# Interface edits in a minibinder against a SinR family protein

The target is a SinR family protein from Alphaproteobacteria.

Target sequence: MAWYVVSYDLRREISSEDYRALYDTLSGAVDFCWPLESVWIVETPRKPSEVIDILVRAGILDDNDGIIVLEITGYGDFRRVKDAQTAEWLNSHITRV

Starting binder: QIDVVRVVRAVLDFAFPPSPSTRRFLESIVSRFAALLHSGDFEKLREFIESVKKEFEERAKSSDDEESEARRFVRVLSRISRIIRRALRQ

Structure prediction before any mutation:
């Protein structure tokens, strides 16, 4: 089980149906937070390469899209995330430094 | 272009624990979901997902922090149920 930052660059026009599928797939992680438009924090038993493969097989990523998946230890900081509930989640899940 | 079965498989793949018995059980859920979807019997599909949710909810009631696997499955199945209900409204 590990925590990752998932950051992507979808280089195509995104339909509302595709956006919904993106949300449904990433929110299916064991635990998650969506602090920024193209950045998620997810908890999963999968390796980073497997996370990318899952998104490709689900049709979320195509050949032109970019993505990185980095394991994190939970030390960090944040500012002006999506909303107050997201900030509260981060305050309870990371060690701010 | 993106179908519900592929999304459900992706969600289960994210949450798959390394336990072989749990993996086999979750894989059977996906297989039965796909079969029910292909049959077009959406009422049985809804009933199936609800019965599986109830089973894990009962397992989660006996837990505190030490039964995190059962609570994880309740969260995963709840997400799958929402995905299915949204798809059925279309």
């Amino acid at each position: 089980m590990a925590w990752y930052v998932v950051s992507y660059d979808l280089r195509r026009e995104i339909s509302s149906e595709d956006y919904r599928a993106l949300y449904d797939t990433l929110s299916g992680a064991v635990d998650f937070c969506w602090p920024l438009e193209s950045v998620w924090i997810v908890e999963t038993p999968r390796k980073p390469s497997e996370v990318i493969d899952i998104l490709v097989r689900a049709g979320i990523l195509d050949d032109n899209d970019g993505i990185i998946v980095l394991e994190i230890t939970g030390y960090g900081d944040f500012r002006r995330v999506k909303d107050a509930q997201t900030a509260e989640w981060l305050n309870s899940h990371i060690t701010r430094v | 272009q993106i179908d519900v079965v592929r999304v459900v498989r992706a969600v289960l793949d994210f949450a798959f624990p390394p336990s072989p018995s749990t993996r086999r059980f979750l894989e059977s859920i996906v297989s039965r979901f796909a079969a029910l979807l292909h049959s077009g019997d959406f009422e049985k599909l809804r009933e199936f997902i609800e019965s599986v949710k109830k089973e894990f909810e009962e397992r989660a009631k006996s837990s505190d922090d030490e039964e995190s696997e059962a609570r994880r499955f309740v969260r995963v199945l709840s997400r799958i149920s929402r995905i299915i209900r949204r798809a059925l409204r279309q």

All structures and changes in binding described here are predictions, not measurements.

## Helix 4 and the surface around target S27

Trial 1 makes R79F in binder helix 4, and predicted binding is stronger. The arginine hydrogen-bonds to the backbone of target S27 and A29; the phenylalanine gives up those bonds and lies against target D24, S27 and G28. Binder I2, V7 and A10 also gain contacts along the same target helix. A nonpolar side chain may let the surfaces settle together better. R79F is carried forward as the running best.

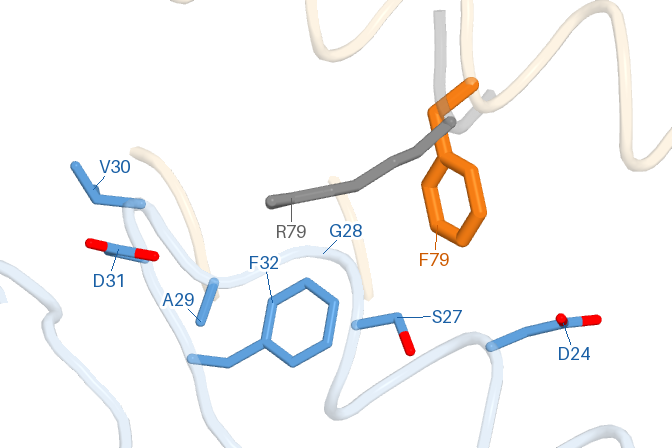
R79F is shown with target D24, S27 and G28, with the old side chain in gray, the new one in orange and target residues in blue. Each close-up shows one of several predicted models, with close polar atoms joined by dashes; some don't hold up in repeat predictions, and the text doesn't count them.

Trial 2 combines F79H and I83E in helix 4 and ranks far lower than the running best. The variant cannot be placed reliably, so its contacts are unknown. Binder I83 rests on target D24, which a glutamate would plausibly repel, but the histidine may also contribute. Neither edit is kept.

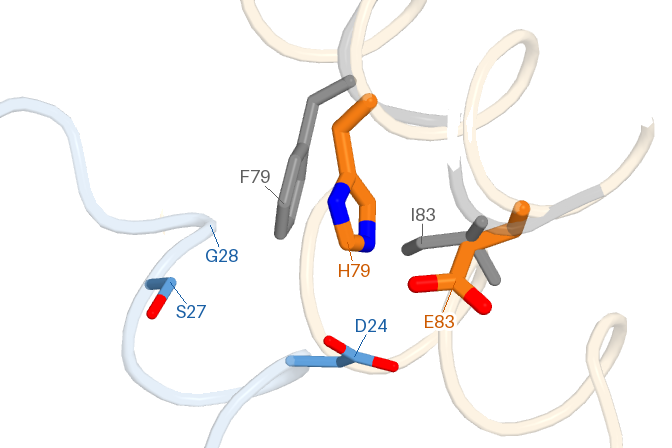
F79H and I83E are laid onto the earlier design's pose beside target D24, S27 and G28.

## The end of helix 1, the adjoining loop and helix 4

Trial 3 makes F14M in helix 1, and predicted binding is much stronger. Both residues form a backbone hydrogen bond to target T44 and touch target A29, T44 and V51. Methionine trades contacts with target L26 and V42 for T25 and I54. Its flexible chain probably fits this largely nonpolar patch better than a rigid ring. F14M joins the running best.

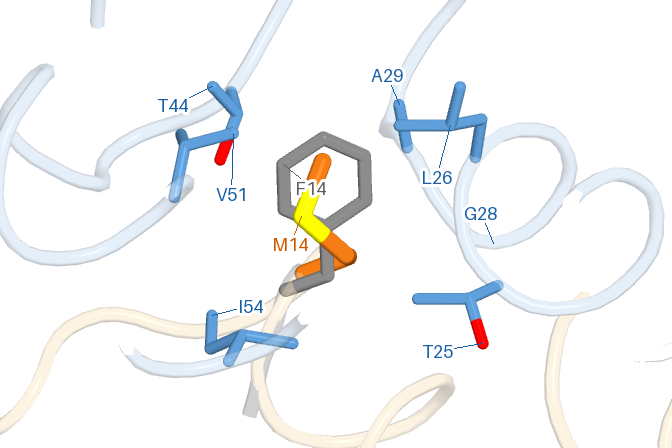
F14M is shown among target T25, L26, A29, T44, V51 and I54.

Trial 4 pairs A15G in helix 1 with E67R in helix 4; it ranks far lower and is discarded. Alanine only grazes target G28, V30 and P45, whereas glycine forms a hydrogen bond between its backbone and that of G28. Other contacts shift, with binder M14 losing its packing on target T44 and binder P18 leaving target R46. Glycine may loosen the helix end, although E67R cannot be excluded merely because position 67 has no steady contact.

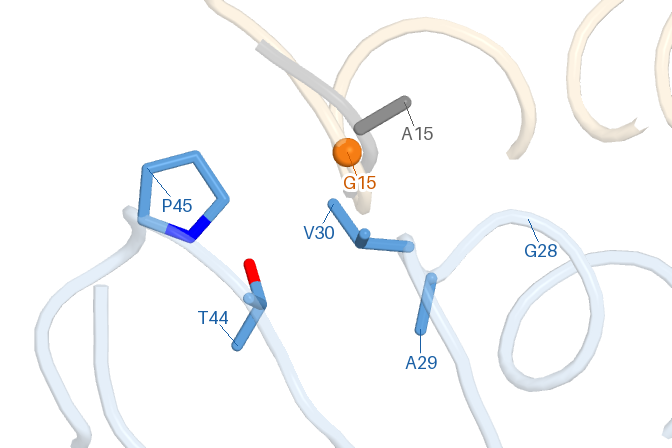
A15G is shown near target G28, V30 and P45.

Trial 5 introduces F16L in the loop after helix 1, and predicted binding is much weaker. The backbone hydrogen bond to target R46 survives, while binder R72 loses contact with target V30. These small differences do not explain so large an effect. F16 stays.

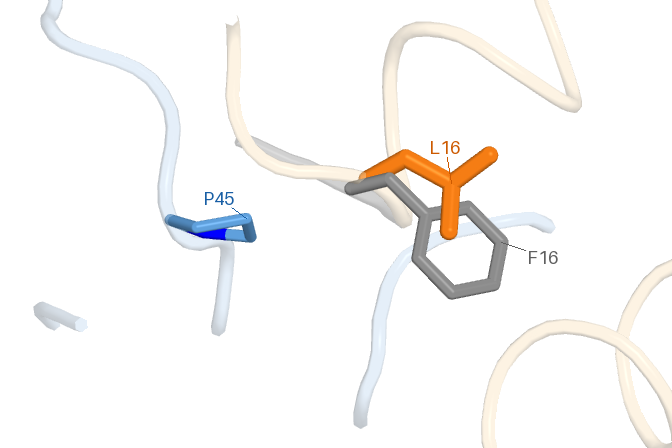
F16L is shown beside target P45.

Trial 6, S68R in helix 4, leaves the ranking about the same. Neither residue engages the target steadily, and the loss of packing between binder R75 and target V30 has no evident cost. The edit is not adopted.

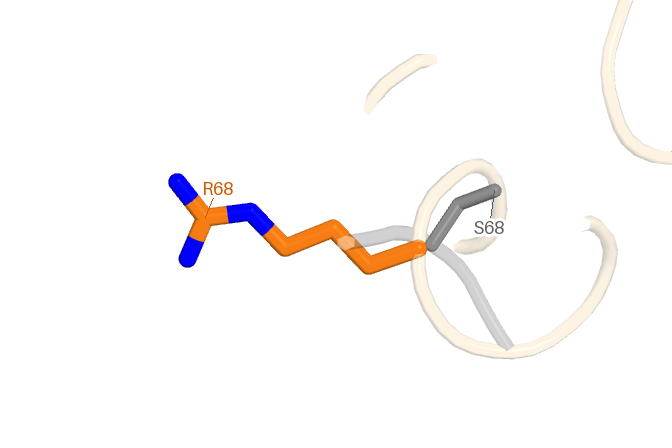
S68R is shown with no target residue close enough to draw.

With E67D, also in helix 4, trial 7 shows essentially unchanged predicted binding. The side chain shortens but keeps its charge, and neither form has a lasting target contact. The running best retains E67.

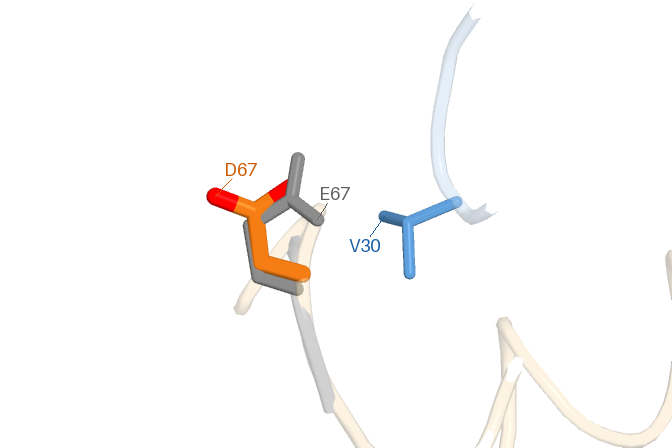
E67D is shown with target V30.

Trial 8 combines P18S in the loop with I83R in helix 4 and ranks far lower. Proline rests against target R46, which serine scarcely reaches. Arginine replaces isoleucine's packing on target D24 with a salt bridge, and binder V7 loses target A21. A looser loop or the longer side chain at 83 could be responsible; the new charge pair does not ensure an improvement. Both edits are dropped.

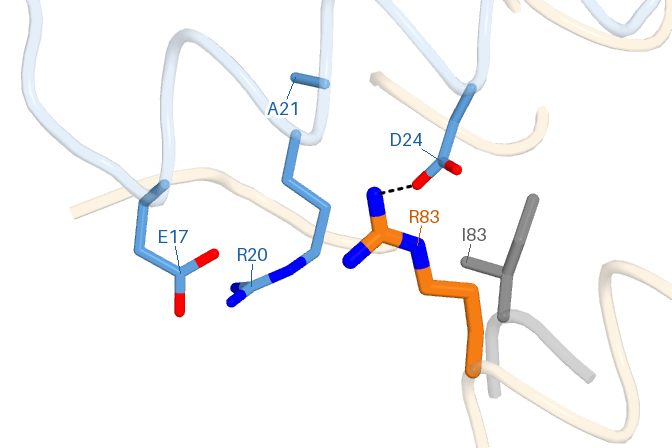
I83R is shown with target E17, R20, A21 and D24.

In trial 9, F16E and I83V together make predicted binding much weaker. No dependable bound arrangement emerges to show what becomes of the contacts with target R46 and D24. One edit puts a charge in place of the loop's aromatic ring and the other trims a nonpolar side chain in helix 4, but their effects cannot be separated. Neither is retained.

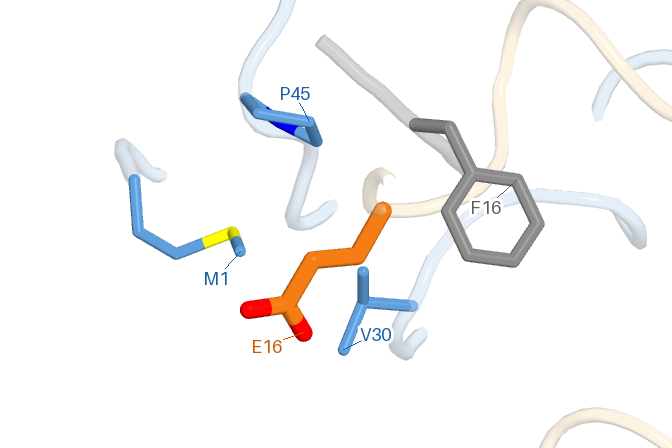
F16E is shown with target M1, V30 and P45.

Trial 10 makes F16M alone and ranks far below the running best. The backbone hydrogen bond to target R46 disappears, as does the packing of binder P17 and P18 on target P45 and R46. Binder R75 also loses its bond to target A29. Taken with F16L, this suggests that the ring supports the loop in a way other hydrophobic side chains cannot, and F16 remains.

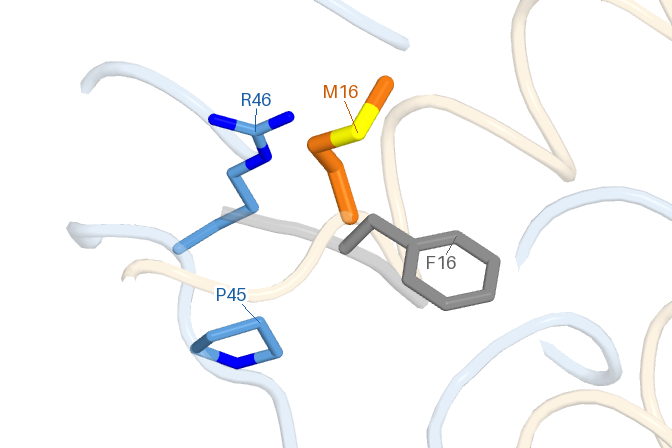
F16M is shown beside target P45 and R46.

Trial 11 places A15L at the end of helix 1, and predicted binding is much weaker. The complex is too uncertain to assign contacts. Alanine already brushes target G28, V30 and P45, so there may be too little room for leucine. The edit is set aside.

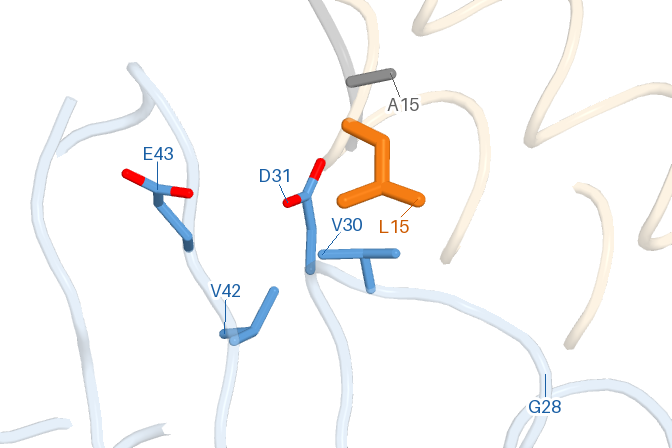
A15L is shown with target G28, V30, D31, V42 and E43.

## Helices 1 and 4 around target D24, G28 and R46

Trial 12 combines Q1S at the binder's N terminus with F79I in helix 4 and ranks higher. Position 1 only skims target E17 in either form, and isoleucine touches target D24, S27 and G28 more lightly than phenylalanine does. However, binder V11 now meets target D24, binder R82 forms a salt bridge with it, and binder R75 bonds to the backbone of target S27. The smaller residue at 79 may let these neighbours approach, though neither edit is tested alone. Both enter the running best.

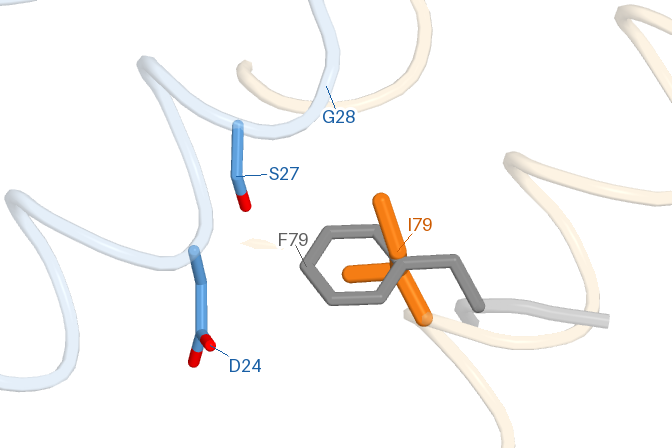
F79I is shown with target D24, S27 and G28.

Trial 13, A15N in helix 1, gives much weaker predicted binding and is not kept. Asparagine gains a hydrogen bond to the backbone of target G28, but binder R75 loses its own bond there and its contact with target V30. Binder P18 also parts from target R46. Together with the glycine and leucine variants, this suggests a need for a small residue that favors a helix.

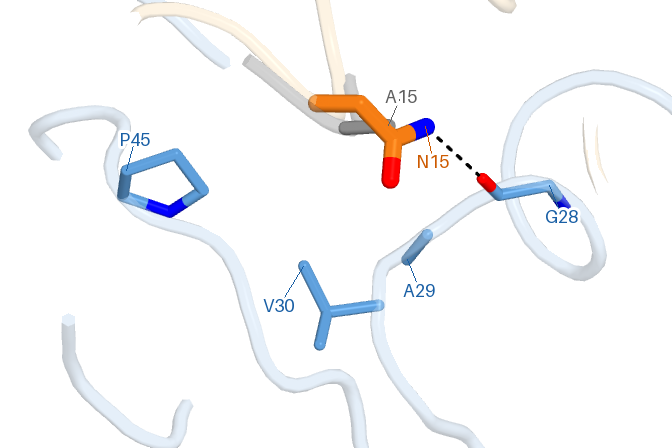
A15N is shown with target G28, A29, V30 and P45.

Trial 14 makes V11Q in helix 1 and ranks far lower. Glutamine keeps valine's contact with target D24 and adds a hydrogen bond to its backbone. Further along, the backbone bond to target R46 shifts from binder F16 to A15, binder D13 loses its salt bridge, and binder M14 no longer packs against target T44. The longer polar side chain appears to displace the helix end and loop. V11 stays.

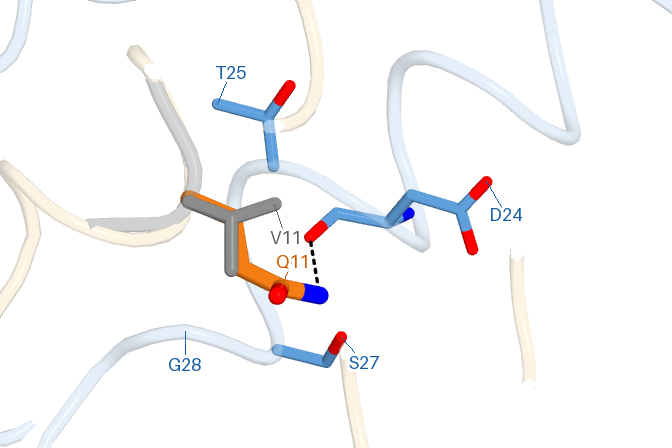
V11Q is shown with target D24, T25, S27 and G28.

After D13Q in helix 1, predicted binding in trial 15 is about the same. The salt bridge to target R46 goes, as does some packing by binder M14, but the backbone bond to R46 and the contact with target I54 persist. The charge therefore seems dispensable, although the running best keeps D13.

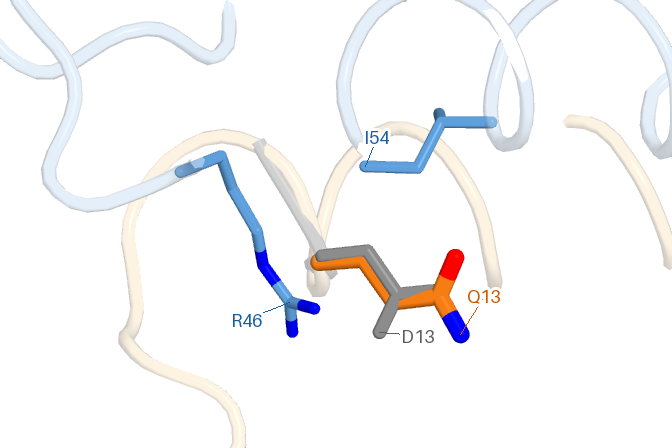
D13Q is shown with target R46 and I54.

## Helix 3 and the N-terminal segment

Trial 16 reverses a charge in helix 3 with E47R and ranks about level with the running best. Neither side chain makes a steady target contact, which probably explains the tolerance. The edit is not carried forward.

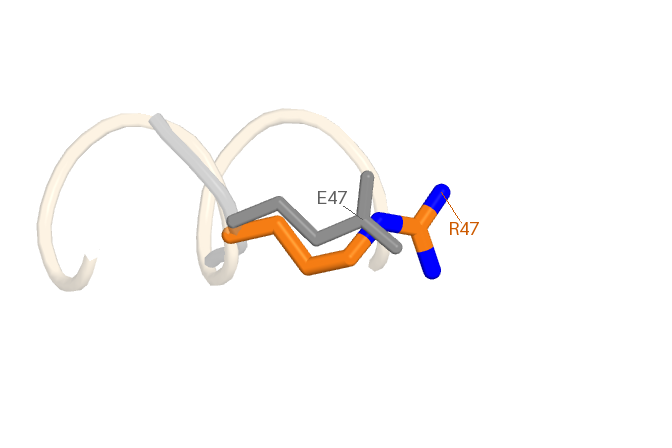
E47R is shown with no target residue near enough to draw.

Trial 17 makes I2R near the N terminus, with little change in predicted binding. Isoleucine lies against target D18 and A21, while arginine touches target E17 without forming a salt bridge. One peripheral contact seems to substitute for another, and I2 is retained.

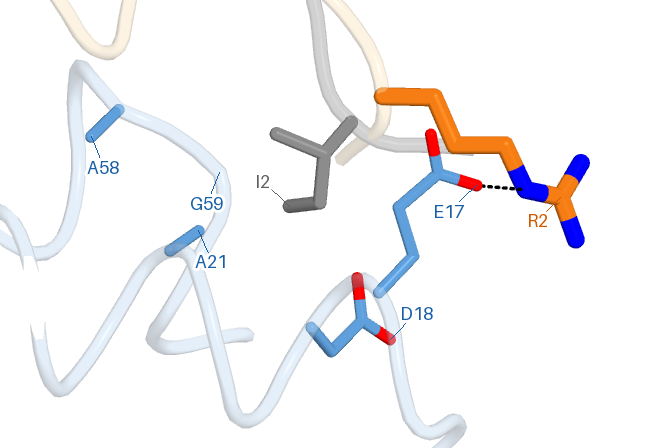
I2R is shown with target E17, D18 and A21.

Trial 18, R6K in helix 1, ranks about the same and is not adopted. Arginine leans on target A58, whereas lysine only brushes target R57 and A58; binder D13 gains packing against target R46. Close contact at position 6 appears to matter little, at least when the positive charge is preserved.

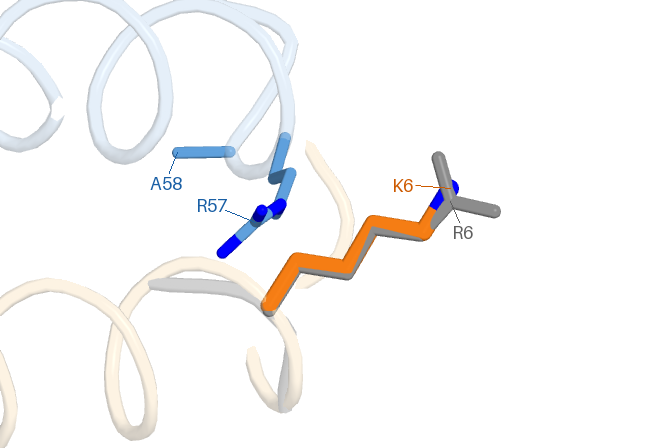
R6K is shown with target R57 and A58.

## Helix 4 and target S27 to V30

Trial 19 makes R75E in helix 4, and predicted binding is weaker. Arginine hydrogen-bonds to the backbone of target S27, G28 and A29 and lies across target V30; glutamate keeps only a glancing contact with V30. The end of a target helix here likely offers backbone carbonyls, which suit a positively charged hydrogen-bond donor better than a carboxylate. R75 stays.

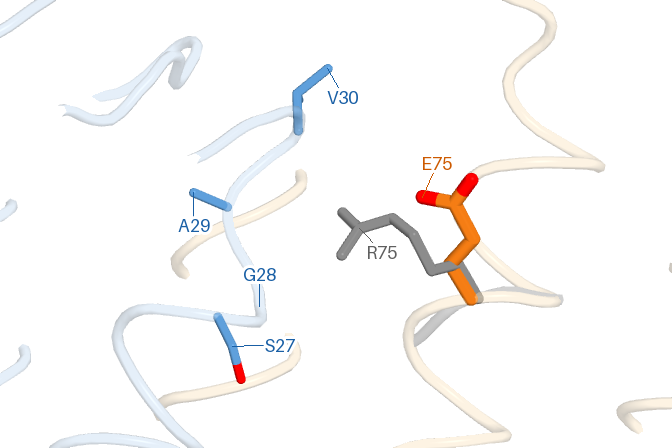
R75E is shown with target S27, G28, A29 and V30.

## The interface as a whole

The overall best is the design from trial 12, carrying Q1S, F14M and R79I relative to the start. It ranks far higher than the starting binder, and its interface is predicted with confidence.

Final binder: SIDVVRVVRAVLDMAFPPSPSTRRFLESIVSRFAALLHSGDFEKLREFIESVKKEFEERAKSSDDEESEARRFVRVLSIISRIIRRALRQ

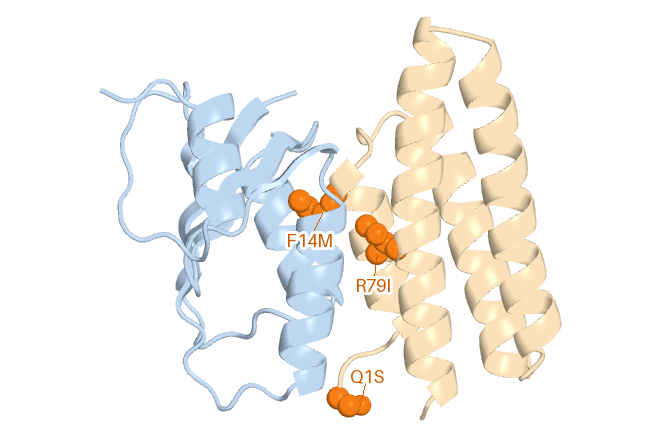
The final complex is shown with the target in pale blue, the binder in pale orange and the side chains that differ from the start as orange spheres.

The predictions favor a flexible hydrophobic side chain, methionine, at binder position 14, set among target T25, A29, T44, V51 and I54. Around it they favor valine at 11, alanine at 15 and phenylalanine at 16, with the binder backbone bonding to target T44 and R46. On helix 4 they favor arginine at 75 for the target backbone from S27 to A29, and a nonpolar residue at 79. Binder R82, I83 and R86 meet target D24, although the case for isoleucine at 83 rests only on paired edits.

Binder positions 2, 6, 13, 47, 67 and 68 tolerate the substitutions tried. The predictions disfavor larger residues at 15, loss of the ring at 16, glutamine at 11 and a negative charge at 75, and they caution against gaining a hydrogen bond or salt bridge at the expense of the surrounding fit.